Our starting design is a nanobody of 122 residues, modelled against a bacterial JAB domain-containing protein.

The target sequence: MFIISENIYEQLIQDGKKALPREAVGLIFGRKEGTSEITESYVAAENISSSQSSFEFDKKFFETAIASAGSSLIALFHTHPNDLPIPSRKDIDGIGDWTHLKHLILSFYGEPKLKVWGIFNSQIVPEPWRIAK

The starting nanobody: DVQLVESGGGSVQAGGSLRLSCAASGRTSSVNIMAWFRQAPGKEREFVVAIIKPAGATSYADSVKGRFTISVDNAKDTVYLQMNSLKPEDTAVYYCAAGKKLSLREKAYDYWGLGTQVTVSS

Structure prediction before any mutation:
């Protein structure tokens, strides 16, 4: 179960809307309690892609930040301005060695819709999630 | 708004060490990222290191990795840059920067200090 605080959920929505028509991208920090992951903070990251249907960031720059964060980094976040909240082939291929992180995708295709995913060996697994007050 | 004040710059022989400080004041909770940039004479300002304040996660430029260490004292809103094994090519004005978004590009940072000079002589 992935538990998102109301404040962080609002930050994801606001950051995603501000980035339109481009994708927003960011890092989600938190803690593990049993089989649940609980969000504590969200930090936006610069999307260097010129495409509205993809995101890109300096992979080497982010790899060191991700590695230094250790277990406090629990998820990566990005948006799909014009697509369903489902990992694309490009999203799956871009994960690399980060299979321990959850992946939050917020779609603006229609009403805003968030999904949480695990990605391992090019397979996607839906993760139950809820908003906590 | 956020004000940033650097200190700790100076002159040192190659192989030496310096420790820079960046004291932040004002609405410091409005920024998540603290970073150091540097500008050598006749060159563009370049990224050195960033720290994500809530988590302590860091990202270093390749040219300083293993020699420089960033740290934060959240109680004092102060960021430190420990610079070891200094080389003449590290000679530059060092700037503290703060912003909301993790980036290696200076345009992503909203607040800047006035800089502190570091000179490394051979």
């Amino acid at each position: 179960m992935f538990i998102i605080s109301e404040n962080i959920y609002e930050q994801l929505i606001q950051d995603g809307k501000k980035a339109l028509p481009r994708e927003a991208v960011g890092l989600i920090f938190g803690r593990k309690e049993g089989t649940s992951e609980i969000t504590e903070s969200y930090v936006a990251a610069e999307n260097i892609s010129s495409s509205q249907s993809s995101f890109e960031f300096d992979k080497k720059f982010f790899e060191t930040a991700i590695a230094s964060a250790g277990s406090s980094l629990i998820a990566l976040f990005h948006t799909h301005p014009n697509d369903l909240p489902i990992p694309s082939r490009k999203d799956i291929d871009g994960i690399g060695d980060w299979t321990h992180l959850k992946h939050l995708i917020l779609s603006f295709y229609g009403e805003p819709k968030l999904k949480v995913w695990g990605i391992f060996n090019s397979q996607i697994v839906p993760e139950p999630w809820r908003i906590a007050k | 708004d956020v004000q940033l004040v650097e200190s700790g710059g100076g002159s040192v022989q190659a192989g030496g060490s310096l420790r820079l400080s960046c004291a932040a004041s004002g609405r410091t909770s409005s920024v998540n990222i603290m970073a150091w940039f540097r500008q050598a004479p006749g060159k563009e300002r370049e990224f050195v290191v960033a720290i994500i304040k809530p988590a302590g996660a860091t990202s270093y430029a390749d040219s300083v990795k293993g020699r420089f260490t960033i740290s934060v004292d959240n109680a004092k809103d102060t960021v430190y840059l420990q610079m070891n094994s200094l080389k003449p090519e590290d000679t530059a004005v060092y700037y503290c920067a703060a912003g909301k978004k993790l980036s290696l590009r200076e345009k992503a940072y909203d607040y800047w200090g006035l800089g502190t000079q570091v000179t490394v002589s051979s």

Numbering runs sequentially along each chain, without an antibody scheme. Every structure here is computed, and every effect on binding is a prediction from the modelled interface, not a measurement.

The nanobody's CDR3 lies along a target strand, where its Leu102 makes backbone hydrogen bonds with the target's Ala44 and Glu46. CDR2 covers the target's Phe29 and Val43 and reaches Ser68 and Ala69. The target's Phe61, on a helix, sits among binder residues Phe47, Ser59, Leu102 and Leu104.

## Position 55

Engineered into the starting design, alanine 55 to aspartate is predicted to loosen binding. This CDR2 residue keeps touching the target's Phe29 and adds a hydrogen bond to Ser72. That bond may not repay the cost of drawing a charge out of water, and we keep the starting design.

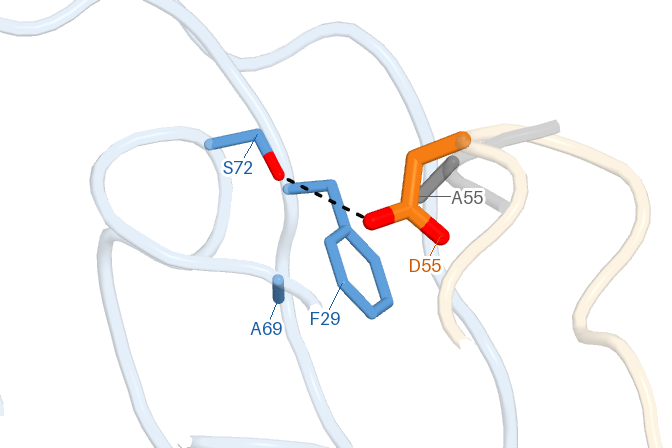
Alanine 55 to aspartate beside target Phe29, Ala69 and Ser72, with the old side chain gray, the new one orange and target residues blue. Throughout, dashed lines are the polar contacts of just the one model drawn; the text counts only contacts that most of the models share.

## Positions 54, 55 and 104

What proline 54 to valine, alanine 55 to aspartate and leucine 104 to tyrosine do to predicted binding is strengthen it. Where proline only grazed the target's Ser41, valine rests against Phe29. The aspartate now also touches Ala69 and hydrogen-bonds to the Gly70 backbone. In CDR3, tyrosine keeps leucine's contacts, reaches target Phe57 and hydrogen-bonds to Asp58.

Since the aspartate alone did not help, its value may depend on its neighbours. All three mutations carry forward.

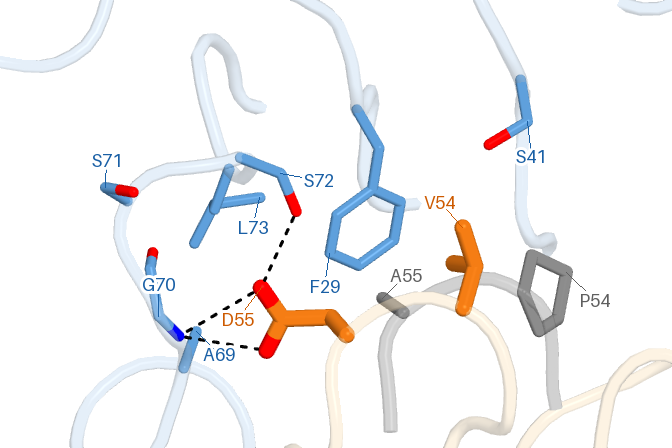
Proline 54 to valine and alanine 55 to aspartate near target Phe29, Ala69, Gly70 and Ser72.

## Position 55

The aspartate 55 to leucine variant is expected to bind far less tightly than the best design so far. Leucine still meets the target's Phe29 but leaves Ala69 and cannot hydrogen-bond to Gly70 or Ser72. With binder Val54 beside it, the aspartate apparently helps seat the loop, so it stays.

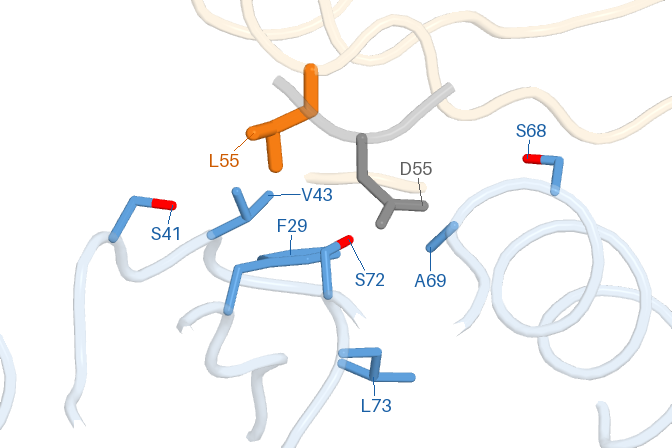
Aspartate 55 to leucine near target Phe29, Ala69 and Ser72.

## Position 59

Changing serine 59 to aspartate brings much weaker predicted binding, and the model no longer places the nanobody reliably. This CDR2 serine lies against target Phe61 and Thr64 and hydrogen-bonds to the Phe61 backbone. Aspartate probably suits the spot poorly because it brings a charge and cannot donate that bond.

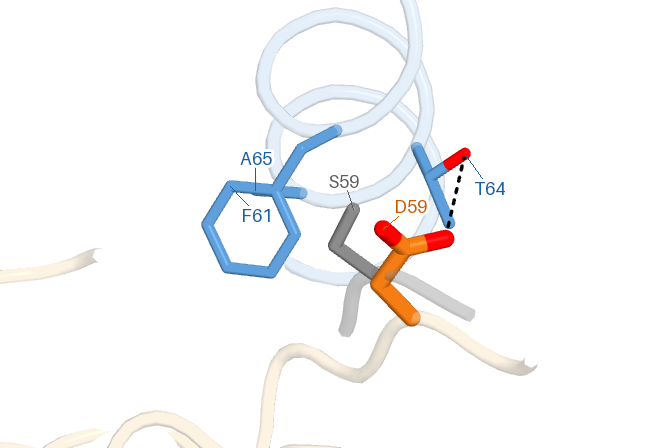
Serine 59 to aspartate beside target Phe61, Thr64 and Ala65.

## Position 102

Predicted binding by the leucine 102 to valine variant falls far behind the best design so far. Valine retains the backbone bonds and even adds contacts with target Val43 and Phe62, while binder Tyr104 loses its bond to Asp58. The shorter, branched side chain may shift CDR3, though the contacts hardly explain so large a drop.

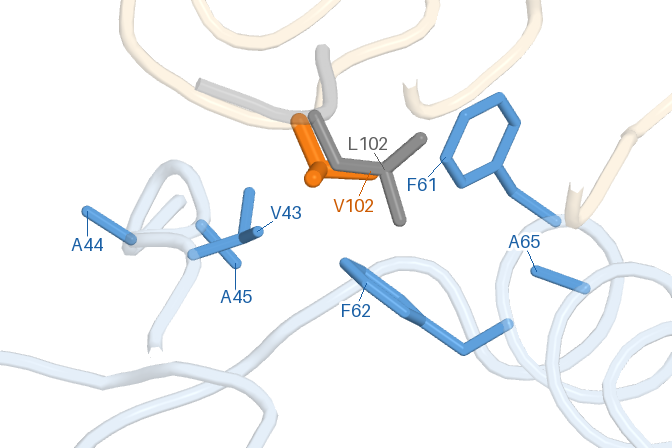
Leucine 102 to valine among target Val43, Ala45, Phe61 and Phe62.

## Position 58

Introduced into the best design so far, threonine 58 to serine tightens predicted binding. Both residues make the same backbone hydrogen bond from CDR2 to the target's Ser68, so the contacts do not tell us why losing a methyl group helps. The serine carries forward.

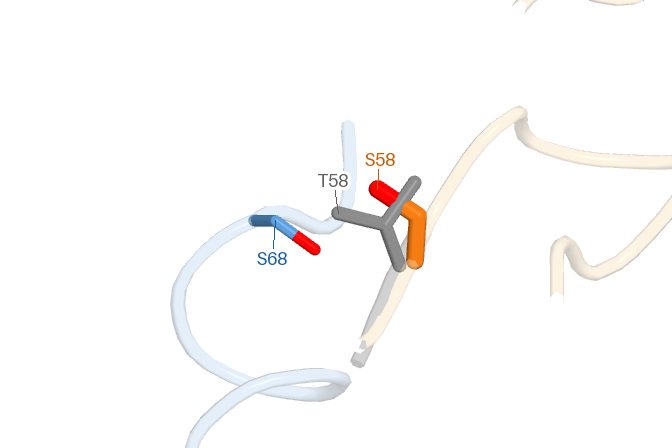
Threonine 58 to serine beside target Ser68.

## Positions 32 and 103

What asparagine 32 to tyrosine and serine 103 to phenylalanine do is sharply weaken predicted binding, leaving the placement uncertain. The CDR1 asparagine touched target Val43, and the CDR3 serine hydrogen-bonded to Glu46. Phenylalanine cannot make that bond, and either ring might crowd the interface.

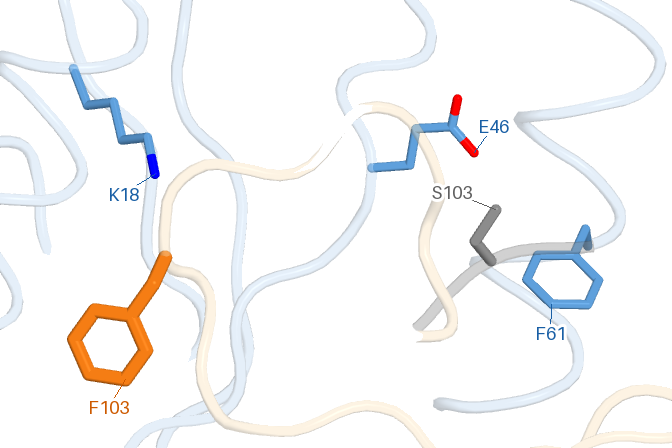
Serine 103 to phenylalanine, laid onto the earlier design's pose near target Lys18, Glu46 and Phe61.

## Positions 102 and 103

The variant with leucine 102 to phenylalanine and serine 103 to threonine is predicted to bind far less tightly. Threonine preserves the hydrogen bond to target Glu46. Phenylalanine, however, trades contact with Ala45 for Ala65 and loses its backbone bond to Glu46. The ring may be pushing CDR3 off the strand, but this pair does not isolate it.

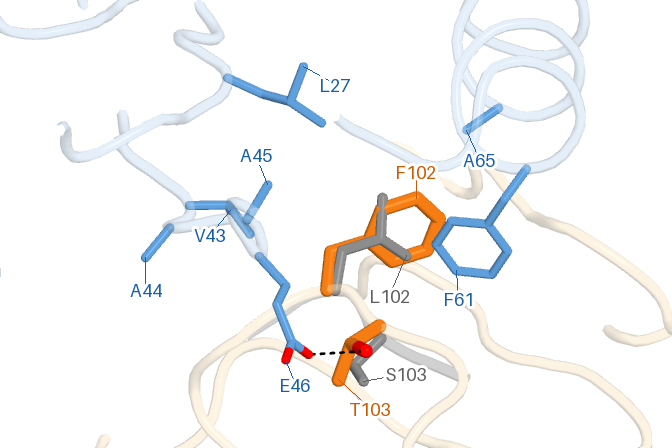
Leucine 102 to phenylalanine and serine 103 to threonine near target Ala44, Ala45, Glu46 and Phe61.

## Positions 57 and 102

The computed consequence of alanine 57 to aspartate with leucine 102 to isoleucine is greatly weakened binding, with no dependable binding arrangement. The first puts a charge where CDR2 touched the target's nonpolar Ala69. The second branches next to the backbone, as valine did. Either could be responsible.

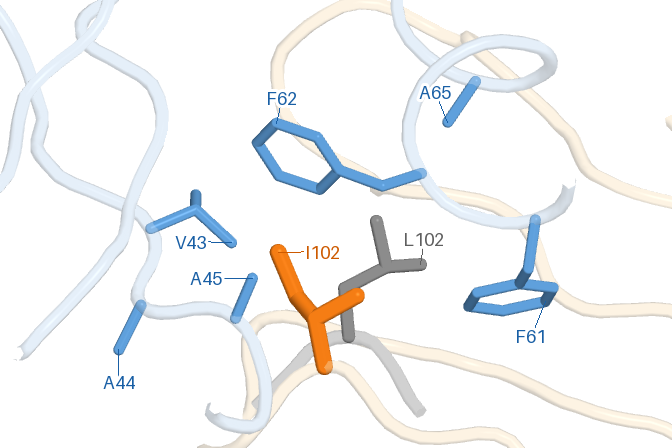
Leucine 102 to isoleucine, laid onto the earlier design's pose near target Val43, Ala45 and Phe61.

## Positions 102 and 103

With leucine 102 to phenylalanine and serine 103 to arginine, predicted binding trails the best design so far by a wide margin. Arginine could in principle pair with target Glu46, as serine's hydroxyl did, but the model finds no convincing fit. Two bulkier neighbours may be too much for this stretch of strand.

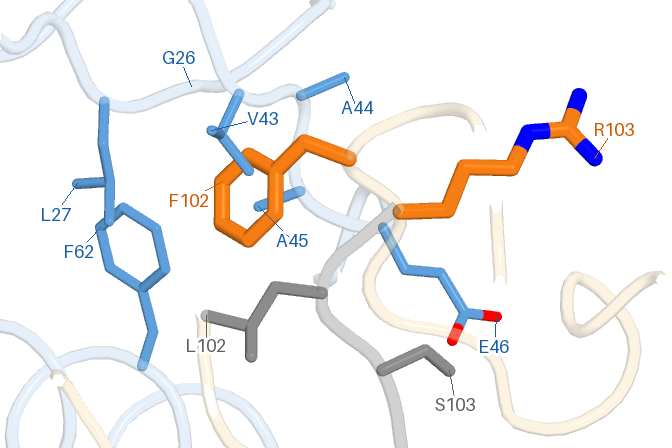
Leucine 102 to phenylalanine and serine 103 to arginine, laid onto the earlier design's pose near target Ala44, Ala45 and Glu46.

## Positions 54 and 105

Engineered in together, valine 54 to tryptophan and arginine 105 to histidine greatly loosen predicted binding, and the complex becomes uncertain. Tryptophan needs far more room beside target Phe29. Histidine, shorter and mostly neutral, is unlikely to replace the CDR3 arginine's salt bridge to Glu46.

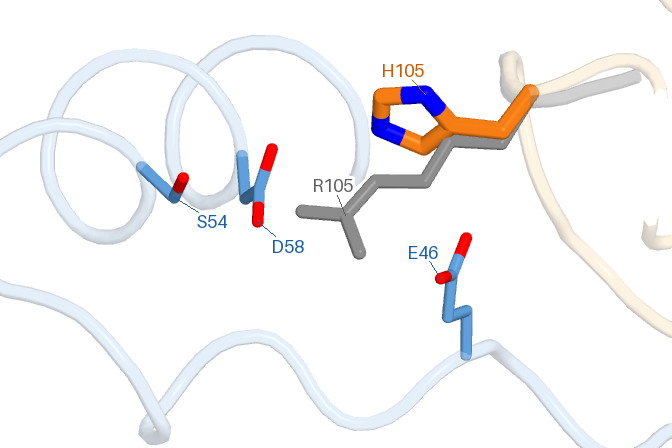
Arginine 105 to histidine, laid onto the earlier design's pose near target Glu46 and Asp58.

## Positions 102 and 104

What leucine 102 to tyrosine and tyrosine 104 to arginine do to predicted binding is weaken it severely, again without a trustworthy placement. Both original residues lay against target Phe61. A bulky polar ring and a positive charge may be poor partners for that hydrophobic surface.

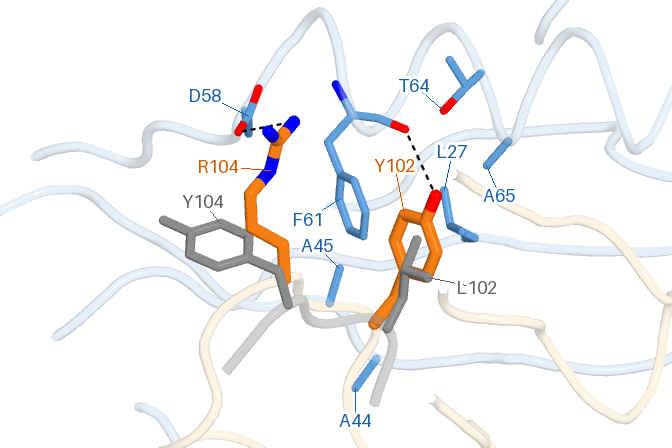
Leucine 102 to tyrosine and tyrosine 104 to arginine near target Ala45, Asp58 and Phe61.

## Position 53

The lysine 53 to arginine variant is expected to bind much less tightly. Neither side chain makes lasting contact with the target, yet nearby binder Asp55 lets go of target Ala69 and Gly70. The effect is probably indirect, through the shape of CDR2.

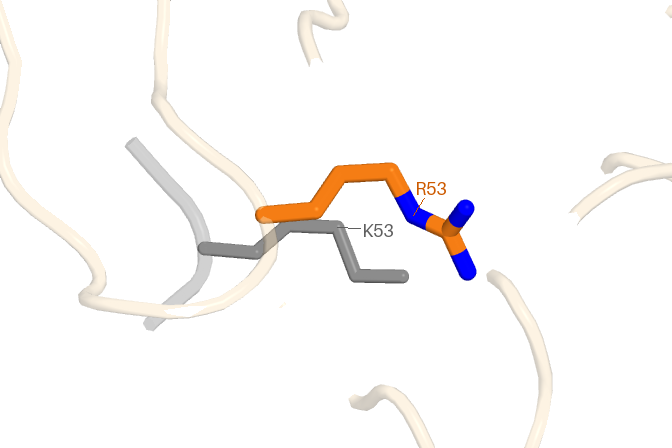
Lysine 53 to arginine, with no target residue close enough to draw.

## Positions 55, 100 and 104

Combining aspartate 55 to serine, lysine 100 to aspartate and tyrosine 104 to serine results in weaker predicted binding. Ser55 retains target Phe29 but loses the bonds to Gly70 and Ser72. Position 100 in CDR3 only skims the target either way, and Ser104 still reaches Asp58 and Phe61. The lost CDR2 bonds are a plausible cause, and we keep none of these mutations.

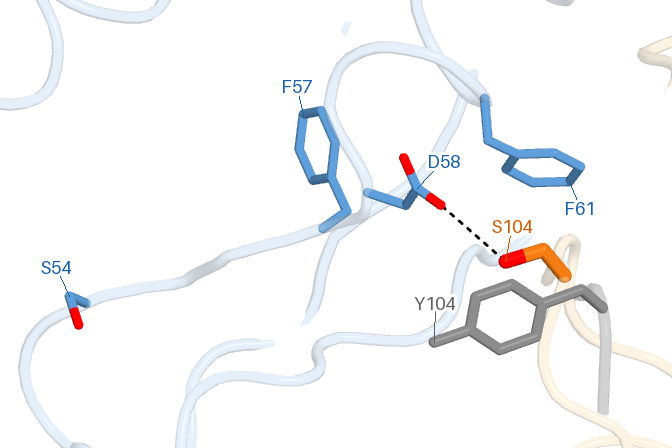
Tyrosine 104 to serine near target Phe57, Asp58 and Phe61.

## Positions 33 and 104

With isoleucine 33 to valine and tyrosine 104 to serine, predicted binding surpasses the best design so far. Position 33 in CDR1 just brushes target Val43 before and after. Serine gives up Asp58 but still touches Phe57 and Phe61, and binder Lys101 gains contact with Ala45. The tyrosine ring appears dispensable, though we cannot credit either mutation alone. Both carry forward.

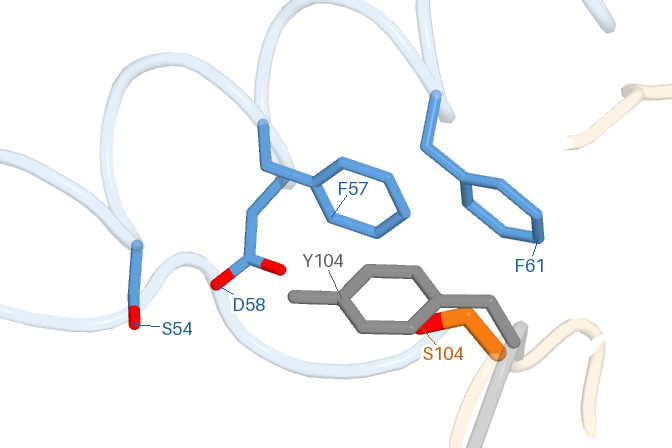
Tyrosine 104 to serine beside target Ser54, Phe57, Asp58 and Phe61.

## Positions 58, 100 and 104

Added to that design, serine 58 to alanine, lysine 100 to threonine and serine 104 to valine greatly loosen predicted binding. Alanine keeps the backbone bond to target Ser68, and position 100 stays peripheral. Valine touches Phe61 but loses Phe57, while binder Arg105 loses a salt bridge to Asp58. This suggests a disturbed CDR3, without singling out a mutation.

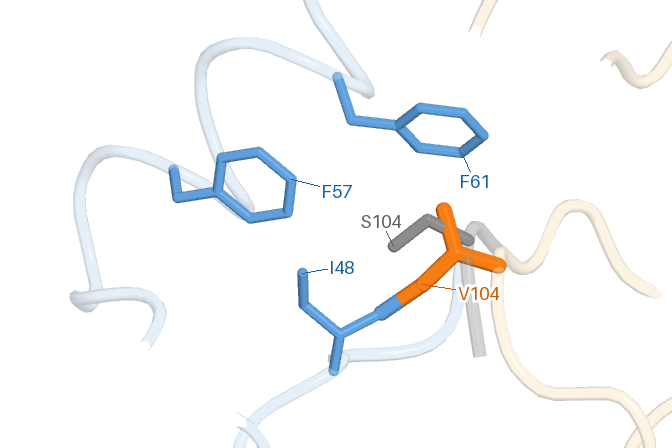
Serine 104 to valine near target Ile48, Phe57 and Phe61.

## Positions 50, 52 and 55

What alanine 50 to proline, isoleucine 52 to threonine and aspartate 55 to glutamate do to predicted binding is weaken it. Proline sits more closely against target Phe61, but threonine keeps only Val43, losing Phe29. The longer glutamate bonds to Ser41 instead of Gly70 and Ser72. CDR2 seems to sit differently, and we set this variant aside.

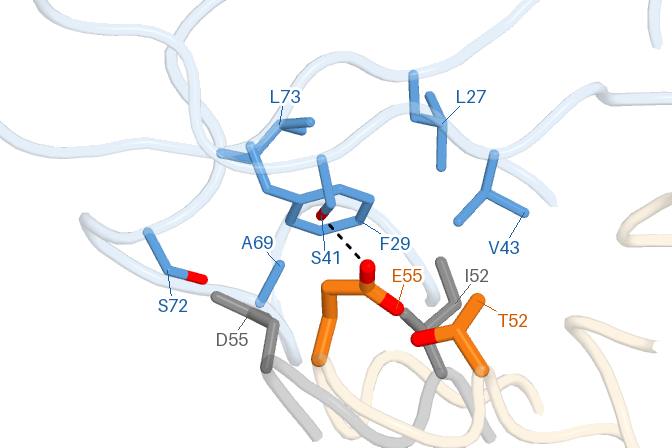
Aspartate 55 to glutamate and isoleucine 52 to threonine near target Phe29, Ser41, Val43 and Ser72.

## What the target asks of a binder

The best design overall is the one that added isoleucine 33 to valine and tyrosine 104 to serine. It differs from the start at Val33, Val54, Asp55, Ser58 and Ser104, and is predicted to bind far more tightly, with a confidently modelled interface.

Its sequence: DVQLVESGGGSVQAGGSLRLSCAASGRTSSVNVMAWFRQAPGKEREFVVAIIKVDGASSYADSVKGRFTISVDNAKDTVYLQMNSLKPEDTAVYYCAAGKKLSSREKAYDYWGLGTQVTVSS

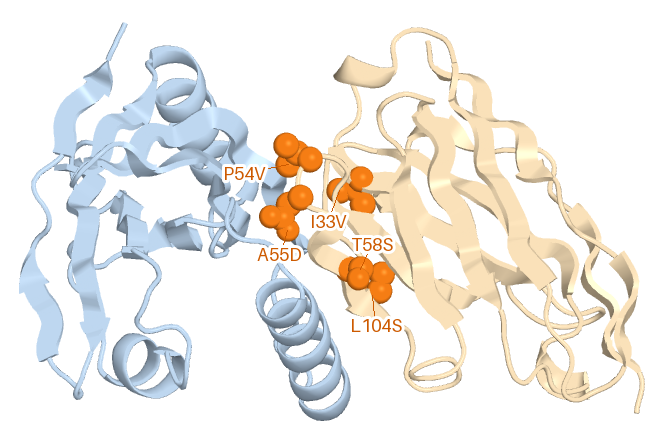
The whole final complex, with the target pale blue, the binder pale orange and side chains that differ from the start as orange spheres.

Along the target's Ala44 to Glu46 strand, the predictions favor backbone pairing through binder Leu102, whose side chain rests on Ala45 and Phe61. Every variant replacing that leucine fares much worse, though only valine is tested alone. They also favor small serines at binder positions 103 and 104, followed by Arg105 facing the target's acidic Glu46 and Asp58.

In CDR2, they favor hydrophobic Ile52 and Val54 against target Phe29, with Asp55 in that setting bonding to Gly70 and Ser72. Serines suit binder positions 58 and 59 along the target helix, and framework Phe47 and Asp62 meet its Phe61 and Lys60.

The predictions argue against a negative charge at binder position 59, leucine at 55 and arginine at 53, and more tentatively against bulky side chains at 102 and 103. Here, a good fit for both loops seems to matter more than extra contacts.